# Designing a minibinder for a Parvularcula tetratricopeptide repeat protein

The target is a tetratricopeptide repeat protein from Parvularcula.

Target sequence: MPILLFSAVQAADLQPYGREVCSVETGPEVGVGILCERALVALEAREVSVARELSETASKLAPSHPGVWIVRAKVARSVRQLDEARKHFEKAASLEPDNPAILIAAGDFEAEEGNVRGAAGLYERAAVIDPSYPGLAARLEALGDDVKPNEI

Starting binder: MLKFLAKPGVDVLVIQVSKDGEVVSSLEVPIEKFEERLRELKKQIEESGYEVDDIKEIYVFFFDQNDPYKFEKKILNEEELKEMKEFLKSLN

Here is the predicted structure of the unmutated complex.
Amino acid sequence: MPILLFSAVQAADLQPYGREVCSVETGPEVGVGILCERALVALEAREVSVARELSETASKLAPSHPGVWIVRAKVARSVRQLDEARKHFEKAASLEPDNPAILIAAGDFEAEEGNVRGAAGLYERAAVIDPSYPGLAARLEALGDDVKPNEI
Amino acid sequence: MLKFLAKPGVDVLVIQVSKDGEVVSSLEVPIEKFEERLRELKKQIEESGYEVDDIKEIYVFFFDQNDPYKFEKKILNEEELKEMKEFLKSLN
Repeated sequence: MPILLFSAVQAADLQPYGREVCSVETGPEVGVGILCERALVALEAREVSVARELSETASKLAPSHPGVWIVRAKVARSVRQLDEARKHFEKAASLEPDNPAILIAAGDFEAEEGNVRGAAGLYERAAVIDPSYPGLAARLEALGDDVKPNEI
Repeated sequence: MLKFLAKPGVDVLVIQVSKDGEVVSSLEVPIEKFEERLRELKKQIEESGYEVDDIKEIYVFFFDQNDPYKFEKKILNEEELKEMKEFLKSLN
């Protein structure tokens, strides 16, 4: 358990984050948000083929919806297509560069893949936008524990 | 209910209407509320500044009531699109 604590701490302490990037409460893209959420549910149930089909279709129908790209990134990561996962996170961030939820999701990906510096940078960008965003302080604190202070 | 949307075991649809690559309206449509939801679809199209006849693409996702991980996707062909438009225009 100690060696996996970085990823386990992040998953356990920061609680389910992901479905908020899909949510569209009103307007013409509510249905795209529903496709996005069903793709995440399928991925959580390890139905990767279903999650891939739904998220790829949703991104084709609504390519400006950043949540569908987050789900595509998570699907790509689940099958260890890390370059594709990173490209999809970057697409989501380019669509809404000042959205802390997207920056945090991308940061979580980088932290889980061992890129502590990249994760810290993404979390710090999120903190500039909304320093009180739920779970952000815990993420920064967890990375601080894993990153040694610069030596004097 | 339009016959090409009726499928055994399907209890909910997601219907998305698009124009020029942009979503105009996208709704969840429980089969038991089909007509009510299509009135809302028509309303959203009109509130976006379009007429029903301006719609170029309609996508339908069919979700199975017995297997939440199973779905079918359909892009309406010309005949189905025409029938859908006629149905939408017939609603108040």

All structures and binding outcomes here are computed, and none has been checked by measurement.

## Step 1: F61->M

Suppose someone swaps F61->M into the binder. Is that an upgrade for predicted binding?

Result: No, a downgrade. The binder's F61, on strand 3, rests against target L35, T57 and L61. Methionine is also hydrophobic but more flexible, and the variant has no reliable modelled placement to show what it does there. The starting design remains the current lead.

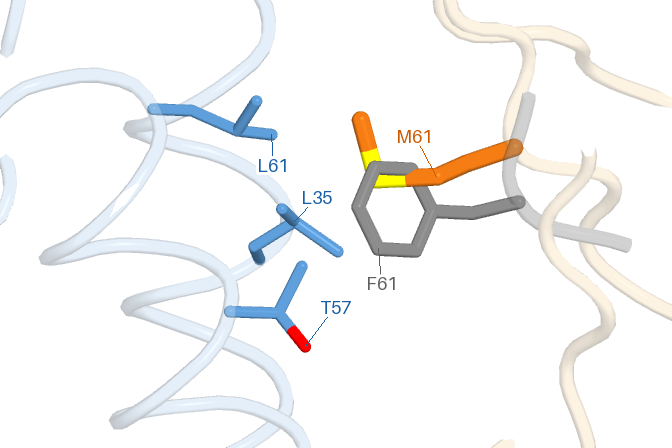
Binder change F61->M beside target L35, T57 and L61, with the old side chain gray, the new one orange and target residues blue. Dashes in these pictures mark polar contacts in a single prediction; only those that persist from model to model count as bonds in the text.

## Step 2: Y59->V and F63->I

Say we engineer Y59->V and F63->I into strand 3. Gain, loss, or no real change in predicted binding?

Result: Loss. Binder Y59 touches target L61, while F63 covers target L35, R38 and L54. Smaller, branched side chains may cover this surface less well, but the variant's placement is uncertain and neither change can be blamed alone. Both are dropped.

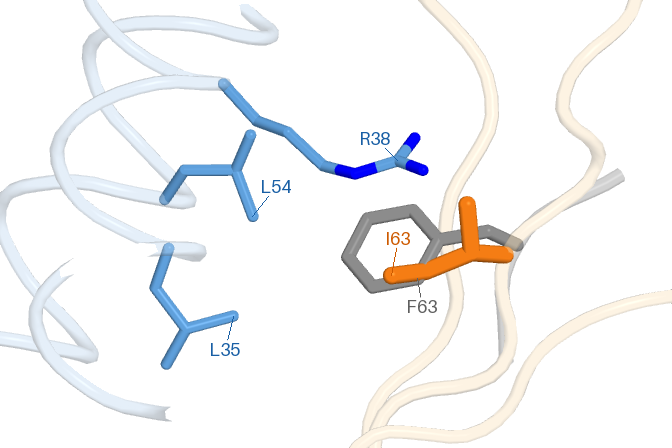
F63->I near target L35, R38 and L54, with the variant laid onto the earlier pose.

## Step 3: S25->E and F63->Q

Is a binder with S25->E and F63->Q predicted to be a weaker or stronger partner?

Result: Weaker, it appears. Binder S25, on strand 2, only grazes target P28. The pair adds a charge there and puts a polar amide where F63 meets two target leucines. Either could be costly, and no dependable pose emerges to tell them apart. Neither is kept.

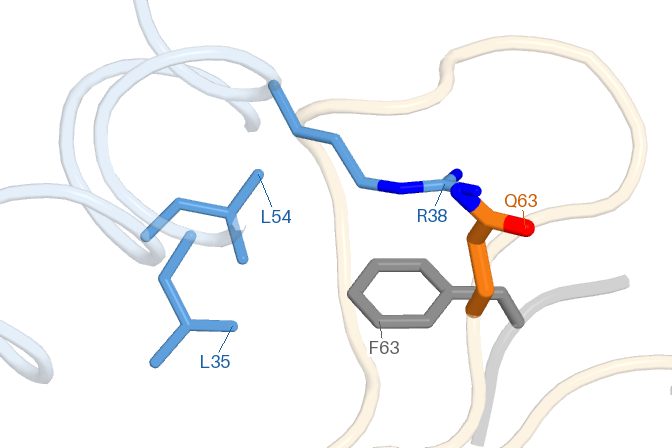
F63->Q near target L35, R38 and L54, with the variant overlaid on the earlier pose.

## Step 4: F71->Y

Statement: F71->Y would impair modelled recognition of the target. True?

Result: True, it is predicted to suffer. Binder F71, on strand 4, lies against target V50, E53 and L54. An added hydroxyl may be awkward in this largely nonpolar spot, though the variant cannot be placed with confidence. F71 stays.

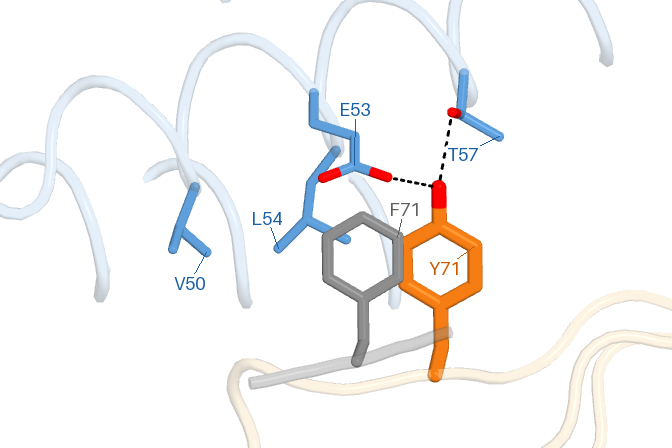
F71->Y beside target V50, E53, L54 and T57.

## Step 5: V14->A

Suppose someone swaps in V14->A. Does that upgrade predicted binding?

Result: No, it is a downgrade. Binder V14, on strand 1, fits against target G31, I34 and L35. Glycine leaves room on the target's helix that alanine is probably too short to fill. The variant lacks a reliable pose and is set aside.

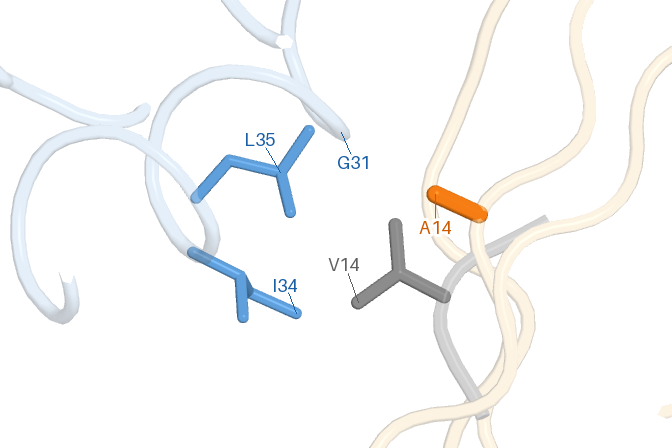
V14->A beside target G31, I34 and L35.

## Step 6: F61->V

Say we build in F61->V. Gain, loss, or no real change in computed binding?

Result: No real change, though an uncertain pose leaves room for doubt. Valine is smaller than the ring that meets target L35, T57 and L61, yet it holds level where methionine does not. The known contacts do not explain the difference. The current lead keeps F61.

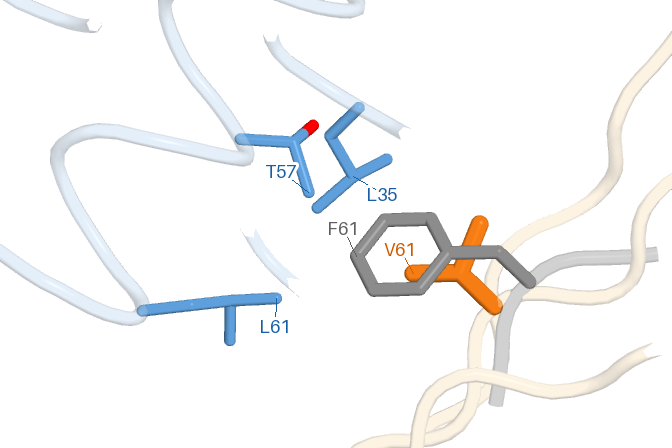
F61->V beside target L35, T57 and L61.

## Step 7: Y69->F

Is the Y69->F variant a weaker or stronger partner in the predictions?

Result: Much stronger, it appears. Binder Y69 sits in a loop, touching target V41, A42, A45 and E47. Phenylalanine keeps all of these and also reaches target V50. Without the hydroxyl, the ring probably settles more easily into this mostly hydrophobic patch. This variant becomes the current lead.

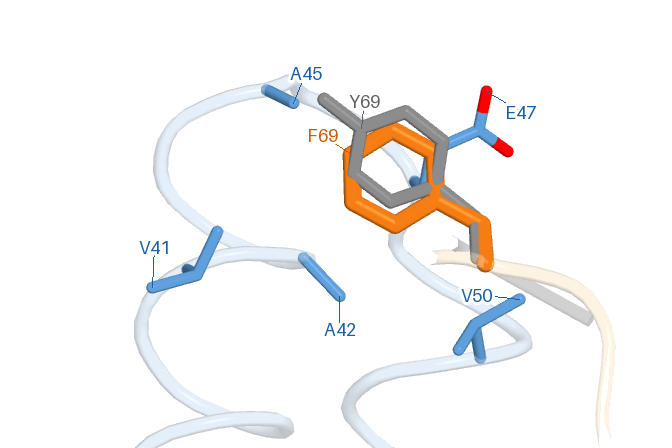
Y69->F among target V41, A42, A45, E47 and V50.

## Step 8: L2->S and D11->N

Statement: L2->S with D11->N would impair predicted recognition. True?

Result: Not true; it is predicted to improve. Neither binder position, in helix 1 and strand 1 respectively, has a lasting target contact before or after. Strand 1 nevertheless sits differently: V12 now meets target G31 and L35, while V14 trades target G31, I34 and L35 for V32. The benefit seems indirect and cannot be assigned to either change. Both join the current lead.

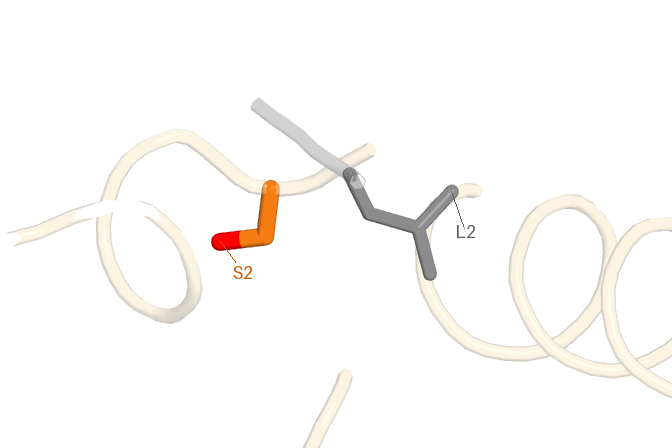
L2->S, with the old binder laid onto the new pose and no target residue near enough to draw.

## Step 9: Q16->R

Suppose we swap Q16->R into strand 1. Is that an upgrade for modelled binding?

Result: No, a large downgrade. In the current lead, binder Q16 only brushes target L61, and arginine does the same. Elsewhere, binder V12, V14 and L27 lose their contacts with target L35, V32 and V30, respectively. The long, charged side chain may unsettle the nearby hydrophobic packing. Q16 stays.

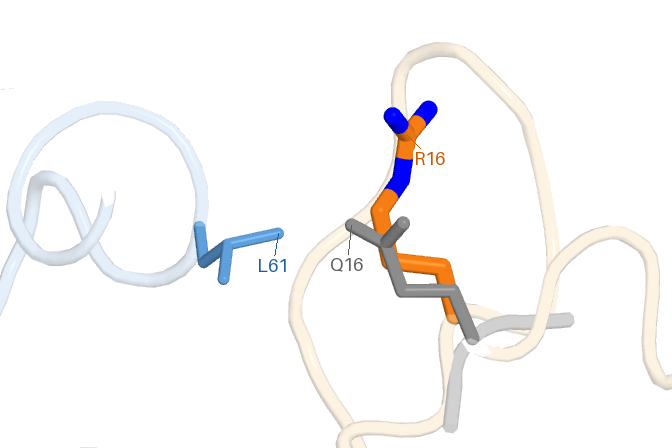
Q16->R beside target L61.

## Step 10: V14->K

Say we engineer in V14->K. Gain, loss, or no real change in predicted binding?

Result: A large loss. Binder V14 now nestles against target V32 and L61, which offer no partner for a charge, and the lysine variant has no trustworthy pose. Together with step 5, this suggests the position suits a hydrophobic side chain of some bulk. V14 is retained.

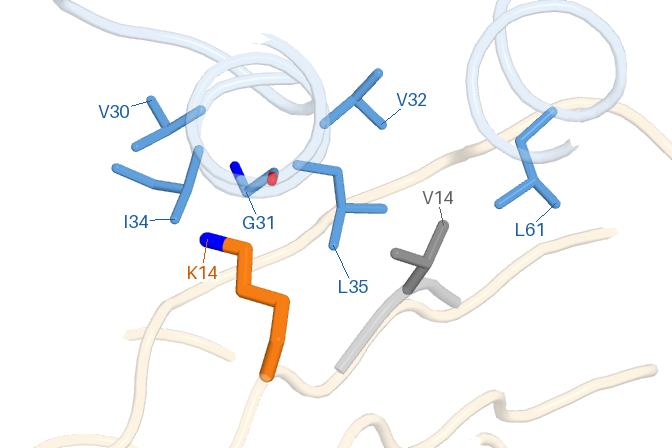
V14->K near target V32, L35 and L61, with the variant laid onto the earlier pose.

## Step 11: Y59->F

Is the Y59->F variant expected to be a weaker or stronger partner?

Result: Apparently neither. Both rings lean on target L61, so the hydroxyl seems dispensable. Binder K73 loses its hydrogen bond to target T57, with no clear overall cost. The current lead keeps Y59.

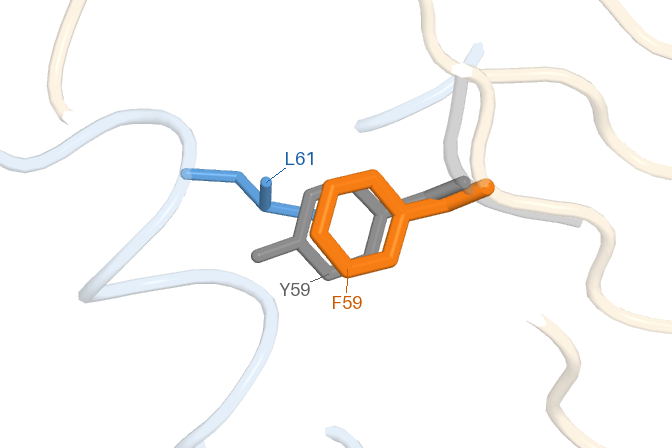
Y59->F beside target L61.

## Step 12: Q44->N

Statement: Q44->N would impair computed recognition. True?

Result: True, and the predicted drop is large. Binder Q44, in helix 2, hydrogen-bonds to the backbone of target G27. Asparagine, one carbon shorter, makes no steady contact, presumably because it cannot reach. Binder V12 also leaves target G31 and L35, and V14 moves from target V32 to G31. New contacts from binder Q16 to target L61 and binder V23 to target P28 evidently do not compensate. The change is discarded.

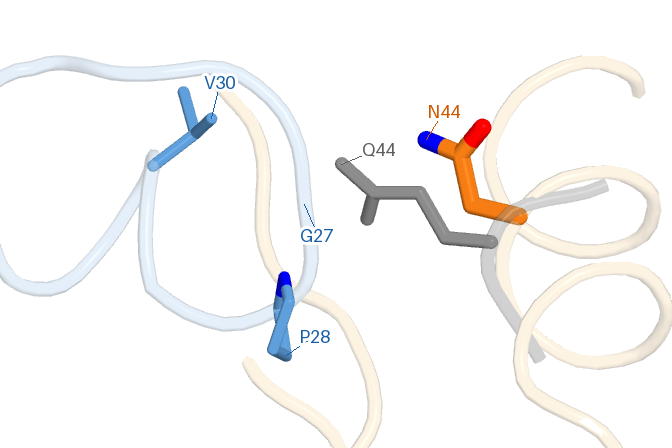
Q44->N beside target G27, P28 and V30.

## Step 13: K74->I

Suppose someone swaps K74->I into strand 4. Would predicted binding get an upgrade?

Result: Yes, an upgrade. Neither side chain holds a contact with the target, but strand 1 shifts again. Binder L13 meets target L35, and I15 meets target G31 and L35, taking over as V12 and V14 lose contacts. Isoleucine favors strands and may steady the sheet, though that is only an inference. This is the new current lead.

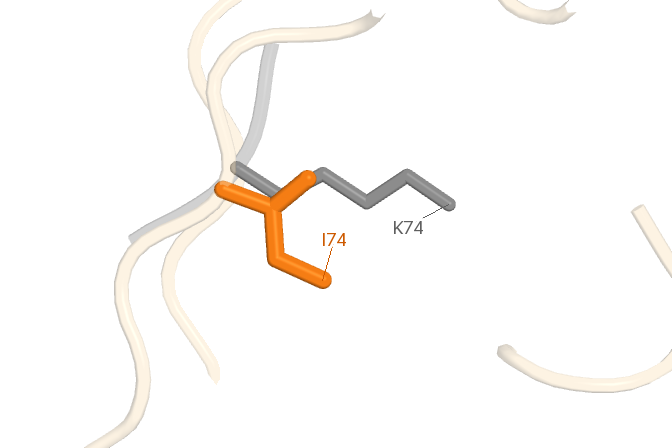
K74->I, with no target residue close enough to show.

## Step 14: R37->L

Say we put R37->L into helix 2. Gain, loss, or no real change in modelled binding?

Result: No real change. This binder position has no lasting target contact with either side chain. Binder S26 gains hydrogen bonds to the backbone of target P28 and V30, without a clear benefit. R37 stays.

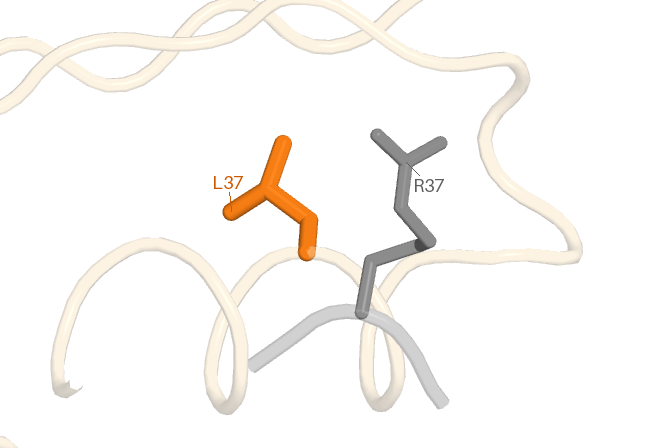
R37->L, with no target residue within drawing range.

## Step 15: F63->Y and F71->L

Is a binder with F63->Y and F71->L a weaker or stronger predicted partner?

Result: Much weaker, it appears. At binder position 63, tyrosine keeps target R38 but loses L54. At position 71, leucine keeps target L54 but loses V50 and E53. Binder I15 also leaves target G31 and L35, although binder F61 gains target T57. Thinner hydrophobic coverage is a likely cause, but the two changes cannot be separated. Both are dropped.

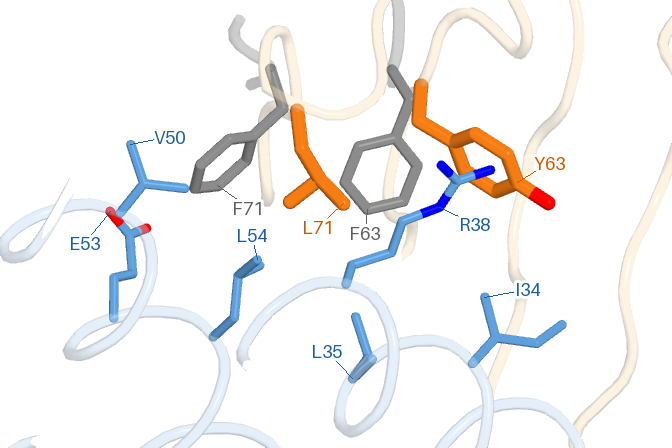
F63->Y and F71->L near target L35, R38, V50, E53 and L54.

## The final design

The best design comes from step 13 and carries L2->S, D11->N, Y69->F and K74->I. It is predicted to bind far better than the start, with a confidently modelled interface.

Final binder: MSKFLAKPGVNVLVIQVSKDGEVVSSLEVPIEKFEERLRELKKQIEESGYEVDDIKEIYVFFFDQNDPFKFEKIILNEEELKEMKEFLKSLN

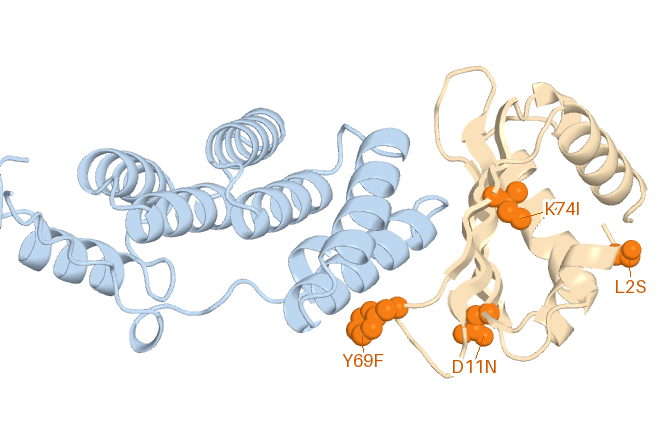
The final complex, with the target pale blue, the binder pale orange and side chains that differ from the start as orange spheres.

## What this target wants

The predictions favor a hydrophobic sheet laid across the target's helices. Binder L13 and I15 together cover target G31, I34, L35 and L61, while the rings of Y59, F61 and F63 span target L35, R38, L54, T57 and L61. Phenylalanine is favored over tyrosine at binder position 69, against target V41, A42 and A45, and at 71, against target V50 and L54.

Polar contacts line the edges. Binder E28 forms a salt bridge with target R38, K73 pairs with target E53 and T57, and S26 hydrogen-bonds to the target's backbone. Binder position 44 favors glutamine over the shorter asparagine.

The predictions argue against alanine or lysine at binder position 14, arginine at 16 and methionine at 61. Every variant replacing F63 also fares worse, though each includes a second change. Positions away from the target deserve attention too, since they can shift how the sheet is predicted to sit.